Side-chain swaps in a nanobody modelled against RraB

The target was RraB from Flavobacteriaceae, a protein inhibitor of ribonuclease E. The site combined a helical face, several strands and neighbouring loops, with acidic residues scattered among hydrophobic ones. All structures and binding effects were computed rather than measured, and could be mistaken.

Target sequence: MKLIDKSTILEVFEDIRQKGEWDINRELLYGYFFLDENRQKLKTVGDNLKKNGYTFVDIFKAESEENEKAEMYYLHIEKVEIHSVDSLFERNIEFYKVAEKFGINSYDGFDIGDV

Starting nanobody: QVQLQESGGGLVQAGGSLRLSCAASGTLLSSNSAGWYRQAPGKEREFVATISRRGRTNYADSVKGRFTISRDNAKNTVYLQMNSLKPEDTAVYYCAVLNYRVGLTSRTWNYWGQGTQVTVSS

Predicted structure:
């Protein structure tokens, strides 16, 4: 299973600090993305996570490069949080396990934005 | 793939106004923080304005009170209204999507447009 490691998260945090756009130590908006061909599975995951304090943002078609093998969709959920490198790594581990539990093709990482 | 296209730049006399537009495709601006940056020749790119996913705006001190960032989610477009322009505002203005997106197969730190030139004559 492919994993977003701590060194990658550290690089993201350092880039944010260097650019000075946001204070990485305060609340920021963290988005999380699950990828699957079955929209209903994604909706089930999203509804489950809503009960745990996440906002269900959207399910949208993933961009396809060439001939379609199957249409893929992203589930986008988000939460306003404060993270360290360690806590975000642990959150990614949690969501890898959520994807496995619900038979989702993959948990495809996160984004970080301002509130 | 995300693409950002700026428009609305040009030549204007000091004290004048311009409105820049940034049309996005391949992403929803309502799902992202967006912003405007500018770069004069030989200088580092500098922050101008941002609008967060939830609509909070932030401005560089040098433009506060003169520039206004806004977003039209129905048109997937972000704007920069620039009033009371000064020669010091002369630069290439870049639209940006400000998401540090880290996926399993790719890592994208920010998306940038190609830029639009703003020239303010004295």
């Amino acid at each position: 299973m492919k994993l977003i490691d701590k060194s990658t998260i550290l690089e993201v945090f350092e880039d944010i600090r260097q650019k000075g756009e946001w204070d990485i130590n305060r609340e920021l908006l963290y988005g999380y993305f699950f990828l699957d061909e079955n929209r209903q599975k994604l909706k089930t995951v999203g509804d489950n996570l809503k009960k745990n304090g996440y906002t269900f943002v959207d399910i949208f078609k993933a961009e396809s490069e060439e001939n379609e093998k199957a249409e893929m969709y992203y589930l986008h959920i988000e939460k306003v949080e404060i993270h360290s490198v360690d806590s975000l790594f642990e959150r990614n581990i949690e969501f890898y396990k959520v994807a496995e539990k619900f038979g989702i093709n993959s948990y495809d990482g996160f984004d970080i934005g301002d509130v | 793939q995300v693409q950002l296209q700026e428009s609305g730049g040009g030549l204007v006399q000091a004290g004048g106004s311009l409105r820049l537009s940034c049309a996005a495709s391949g992403t929803l601006l309502s799902s992202n923080s967006a912003g405007w940056y500018r770069q004069a020749p030989g200088k580092e790119r500098e922050f101008v304005a941002t609008i967060s996913r939830r609509g909070r705006t932030n401005y560089a001190d040098s433009v506060k009170g003169r520039f206004t960032i806004s977003r039209d989610n129905a048109k997937n477009t972000v704007y920069l209204q620039m009033n009371s322009l000064k020669p010091e505002d002369t630069a290439v203005y870049y639209c940006a999507v400000l998401n540090y997106r880290v996926g399993l197969t790719s890592r994208t730190w920010n998306y940038w447009g190609q830029g639009t030139q703003v020239t303010v004559s004295s």

Residues were numbered sequentially along each chain, without an antibody numbering scheme. Each step was made on the baseline, the highest-ranked design at that point.

The first step, T108I, replaced a CDR3 threonine that had no stable contact with the target. The predicted affinity trailed that of the baseline, and the complex could not be modelled reliably. The contacts offered no explanation, although the threonine may have supported the loop's shape.

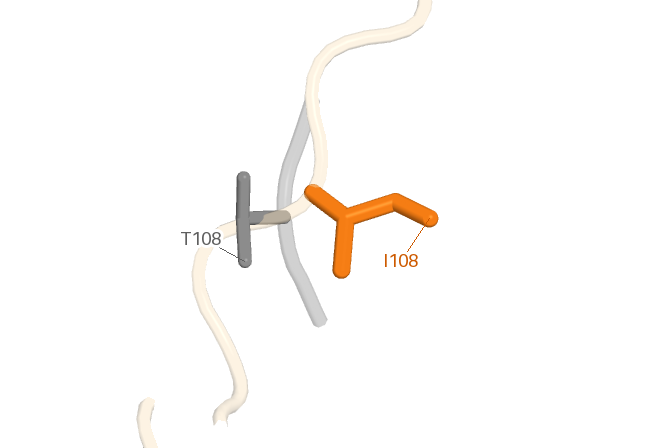
T108I overlaid on the earlier pose, with the old side chain gray and the new one orange; target residues, blue in close-ups, are too distant to appear. These views use one predicted model apiece and draw its polar contacts as dashes; the description keeps to bonds found in a majority of the models.

Y100H/R101K changed two CDR3 residues. Tyr100 had rested against target Val12, Ile16 and Trp22 and hydrogen-bonded to Glu21, while Arg101 had touched target Phe33 and Asp111 and formed a salt bridge with Asp108. Given these swaps, the model expected diminished binding. No dependable pose emerged, and neither swap could be blamed separately.

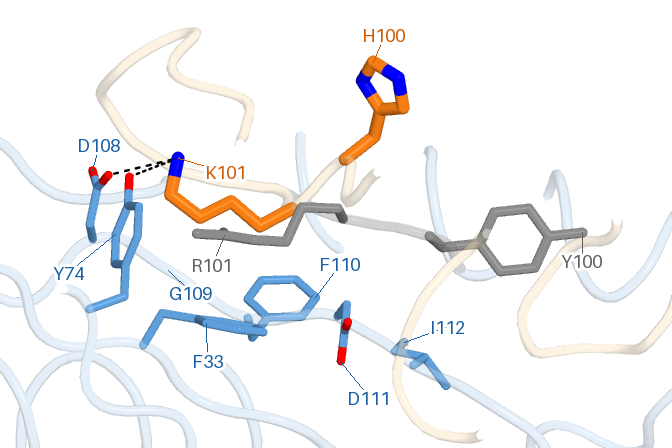
Y100H/R101K near target Phe33, Asp108, Asp111 and Ile112.

In G103T/N110R, also in CDR3, the glycine had grazed target Ile4, Asp108 and Gly109, and the asparagine had grazed Lys19. As a result of the pair, predicted affinity was gained, and the variant became the baseline. Arg110 formed a salt bridge with target Glu21, while Thr103 made only faint contact and binder Leu104 lost its hold on target Tyr96 and Asp108. The new charge pair was a plausible cause, but was not tested alone.

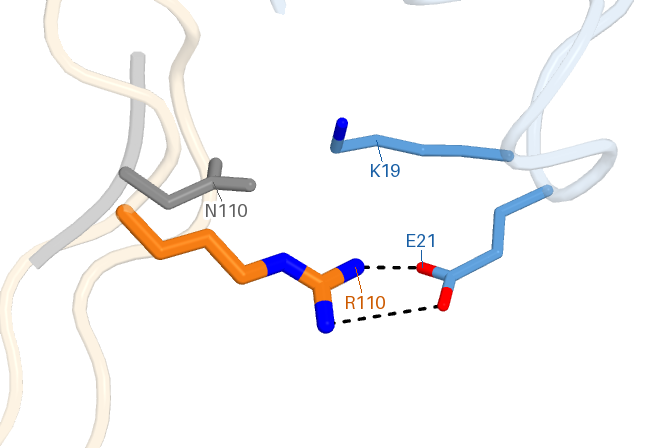
N110R beside target Lys19 and Glu21.

S33R enlarged a CDR1 serine that lightly touched target Asp114. With it applied, modelled binding was greatly reduced. Arg33 reached target Glu21 to form a salt bridge, but the nanobody shifted, suggesting that the long side chain did not fit the existing arrangement.

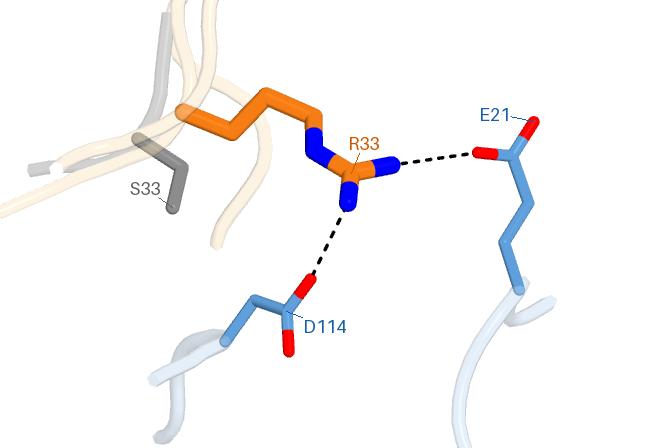
S33R with target Glu21 and Asp114.

V102M altered a CDR3 valine that lay against target Val12 and Phe110 and shared a backbone hydrogen bond with the latter. In this variant, predicted recognition was poorer than in the baseline. Methionine kept those contacts, but neighbouring Arg101 lost its hydrogen bond to the backbone of target Asp108. The compact valine may have held this stretch in better register.

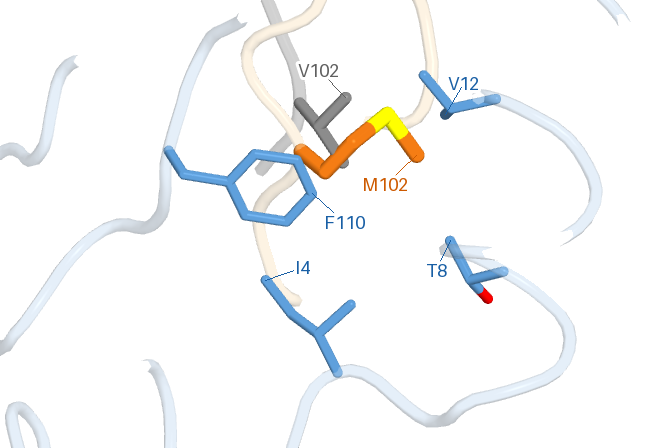
V102M among target Ile4, Thr8, Val12 and Phe110.

R56K/Y100T replaced a CDR2 arginine paired with target Asp114, and the tyrosine then covering target Val12, Asp15, Ile16 and Trp22. The computed effect on binding was a reduction. Lys56 retained the salt bridge but lay near the positive target Arg26. Thr100 touched Trp22 and Ile112 but no longer reached the helix, so both charge repulsion and lost burial could have contributed.

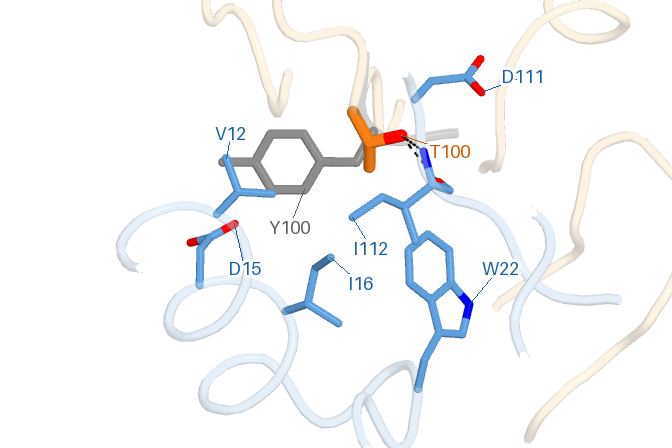
Y100T with target Val12, Asp15, Ile16, Trp22 and Ile112.

W109Y exchanged a CDR3 tryptophan that leaned on target Lys19 and Trp22. The affinity predicted with tyrosine fell short of the baseline's. Tyr109 stayed against Lys19 and added a hydrogen bond to target Glu21, but left Trp22. The polar bond apparently did not repay the loss of aromatic contact.

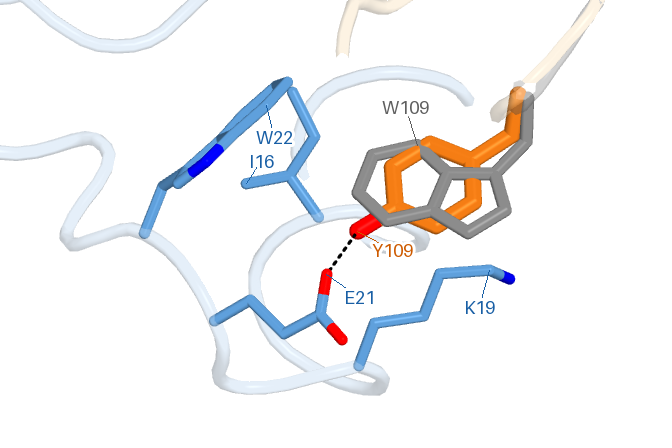
W109Y near target Ile16, Lys19, Glu21 and Trp22.

R101K/R110K shortened the arginines that paired with target Asp108 and Glu21, respectively. The model expected essentially unaltered binding, and the baseline was retained. Lys101 gave up target Phe33 and Asp108 but formed a salt bridge with Asp111, and Lys110 still paired with Glu21. Preserved charge probably sufficed, which pointed to Y100H as the likelier problem in the earlier Y100H/R101K variant.

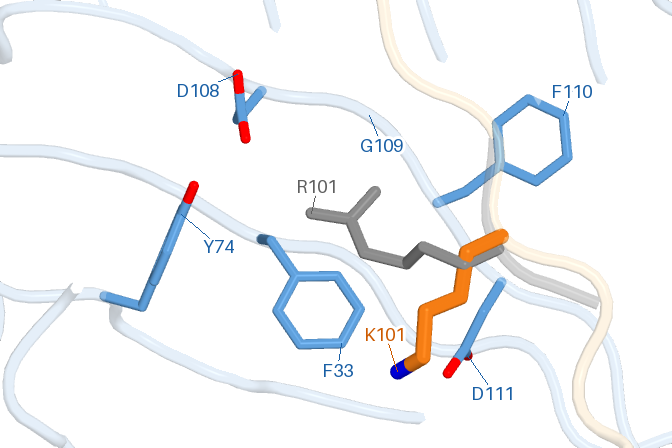
R101K near target Phe33, Asp108 and Asp111.

S33D/L104A changed the serine at the edge of target Asp114 and a CDR3 leucine lying against target Lys2 and Leu3. Predicted affinity was gained as a result, and both swaps were carried forward. Asp33 touched target Trp22 and hydrogen-bonded to the Asp114 backbone, while Ala104 kept only Lys2. Binder Thr103 settled against target Asp108, though Arg53 lost its salt bridge to target Glu78. Short side chains may have eased the fit, but their shares could not be separated.

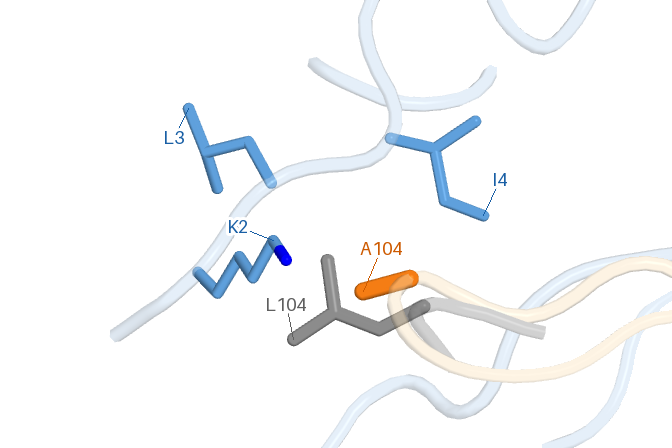
L104A beside target Lys2, Leu3 and Ile4.

Y100K/V102Q put polar side chains at two CDR3 positions that had covered hydrophobic target residues, including Val12, Ile16, Trp22 and Phe110, and had bonded to the strand backbone. With both applied, predicted binding was sharply reduced. The model found no reliable placement, consistent with the cost of burying a charge and an amide on a largely nonpolar surface.

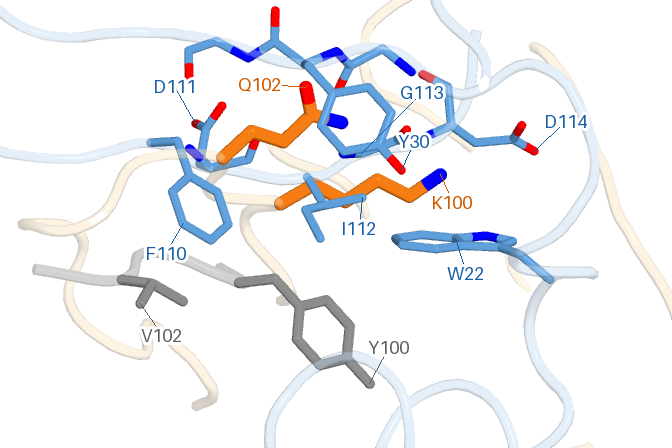
Y100K/V102Q overlaid on the earlier pose, near target Trp22, Phe110, Asp111 and Ile112.

R53Y replaced a CDR2 arginine that by then only brushed target Leu29, Asp111 and Gly113. Modelled recognition was far poorer than in the baseline. Tyr53 rested on Leu29, and binder Thr50 lost contact with target Glu21. These small changes did not explain the size of the drop, although the arginine's charge may have complemented the nearby acids.

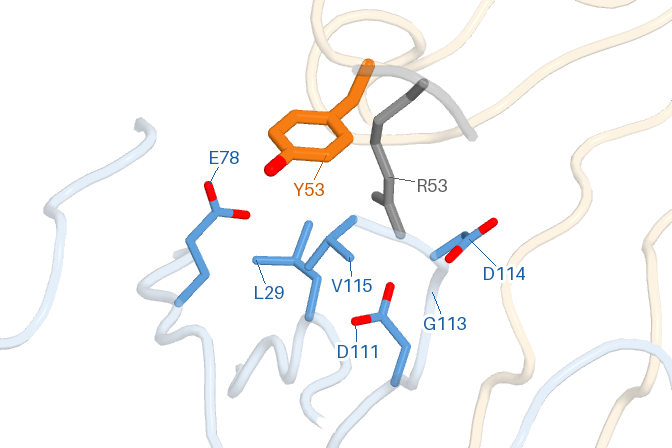
R53Y with target Leu29, Glu78 and Asp111.

R53I placed a branched hydrophobic residue at the same lightly engaged position. The predicted effect was a large reduction in binding. Ile53 scarcely reached target Leu29. Some contacts appeared elsewhere, but binder Asp33 left target Trp22, and binder Phe47 and Thr50 left Glu21. Both replacements had removed a positive charge, supporting an electrostatic role for Arg53.

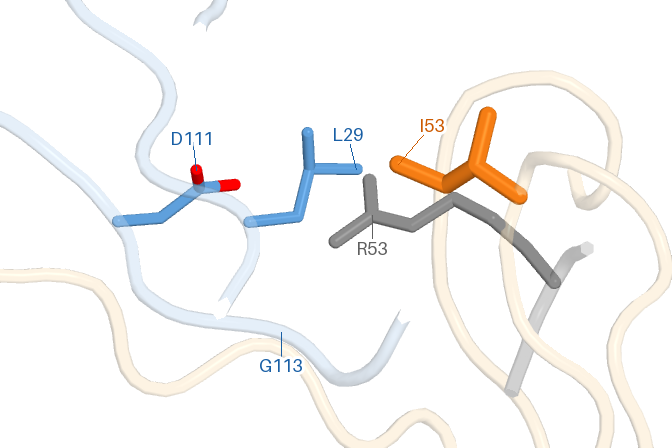
R53I with target Leu29, Asp111 and Gly113.

R110H changed the CDR3 arginine that then formed salt bridges with target Asp15 and Glu21 while lying close to the positive Lys19. The predicted affinity far exceeded that of the baseline, and the swap was kept. His110 lay against Lys19 and hydrogen-bonded to Glu21, and binder Leu98 and Tyr100 gained packing against target Glu21 and Asp15, respectively. A mostly neutral ring probably relieved repulsion from Lys19 while still satisfying Glu21, outweighing the lost salt bridges.

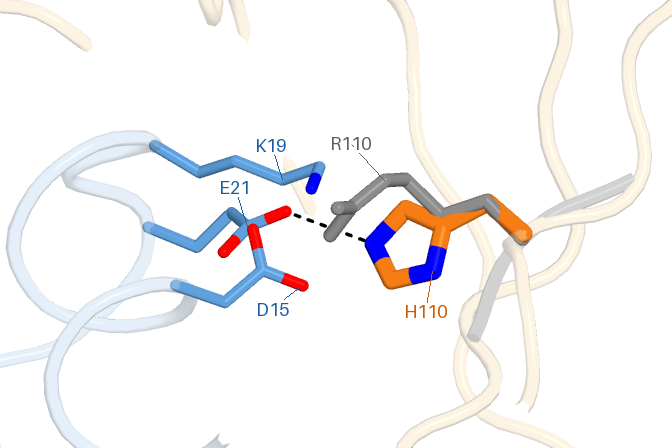
R110H among target Asp15, Lys19 and Glu21.

R56Y/A104V replaced the arginine lying against target Asp114 and Val115, near Arg26, and the alanine touching target Lys2 and Leu3. Given this pair, the model expected much weaker binding. No trustworthy pose was obtained, so the contacts could not show whether the ring, the branched valine or both were responsible.

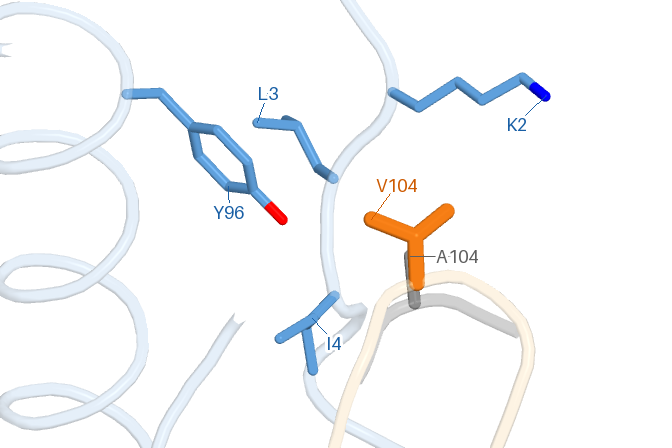
A104V near target Lys2, Leu3, Ile4 and Tyr96.

S52F/T103Q enlarged a CDR2 serine, which touched target Asp114 and hydrogen-bonded to the Val115 backbone, and the threonine resting on target Asp108. Much of the predicted affinity was lost. The nanobody adopted a different pose, in which Gln103 still met Asp108 but Phe52 had no lasting contact. A bulky ring without a hydroxyl may have been unable to take the serine's place.

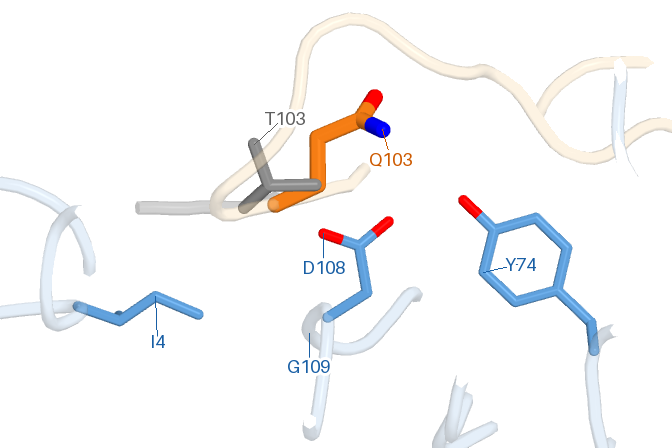
T103Q near target Ile4, Tyr74, Asp108 and Gly109.

N58H exchanged a CDR2 asparagine that hydrogen-bonded to target Asp114. With histidine in place, computed binding was reduced. The bond survived and CDR3 gained contacts with the helix, but binder Ser52 lost its bond to target Val115, and binder Arg54 left Leu29 and Val115. The ring seemed to have loosened CDR2's fit around the end of the target chain.

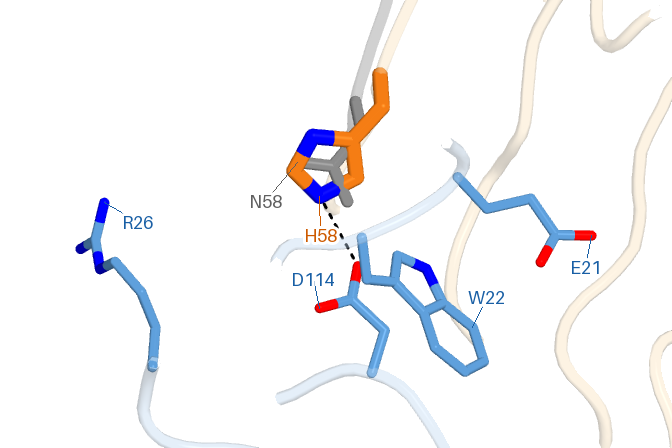
N58H with target Glu21, Trp22, Arg26 and Asp114.

S52L/Y100H altered the serine bonded to target Val115 and the tyrosine spanning target Val12, Asp15, Ile16, Glu21, Trp22 and Ile112. In this variant, predicted recognition was much poorer than in the baseline. Leu52 only skimmed Asp114 and Val115, His100 retained just Ile16, and framework Tyr37 lost target Glu21. Two anchors were probably weakened together.

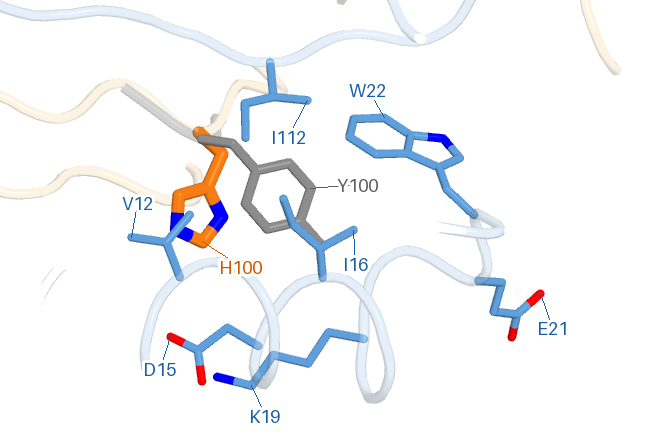
Y100H among target Val12, Ile16, Glu21, Trp22 and Ile112.

The best design overall carried S33D/G103T/L104A/N110H relative to the start. It was predicted to bind far better than the starting nanobody, with a confidently modelled interface.

Final nanobody: QVQLQESGGGLVQAGGSLRLSCAASGTLLSSNDAGWYRQAPGKEREFVATISRRGRTNYADSVKGRFTISRDNAKNTVYLQMNSLKPEDTAVYYCAVLNYRVTATSRTWHYWGQGTQVTVSS

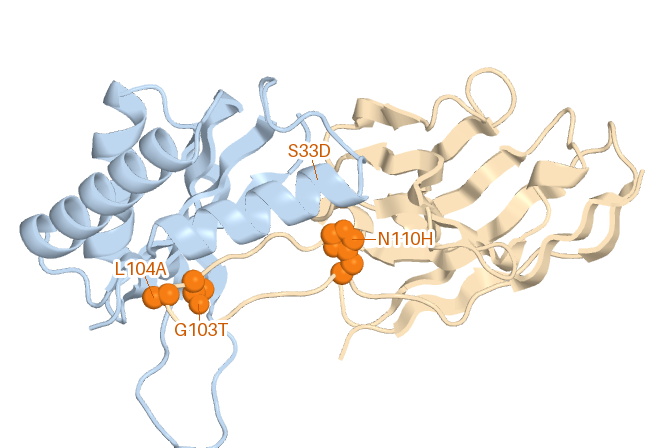
The final complex, with the target pale blue, the binder pale orange and the side chains that differ from the start as orange spheres.

For this target, the predictions favored a CDR3 that covered the hydrophobic surface between helix and strand. That meant a large aromatic Tyr100 over target Val12, Ile16 and Trp22, a compact Val102 against target Phe110, and tryptophan over tyrosine at binder position 109. They favored positive charge at binder positions 53 and 101, near target Glu78, Asp108 and Asp111, but a histidine at 110, where target Glu21 adjoined Lys19. Small polar residues at binder positions 33, 52 and 58 suited target Asp114 and Val115, and the preferred design also had Thr103, Ala104 and the original Thr108. The models argued against added bulk at 33, 52 and 58, against shrinking or charging position 100, and against adding a salt bridge at the expense of the surrounding fit.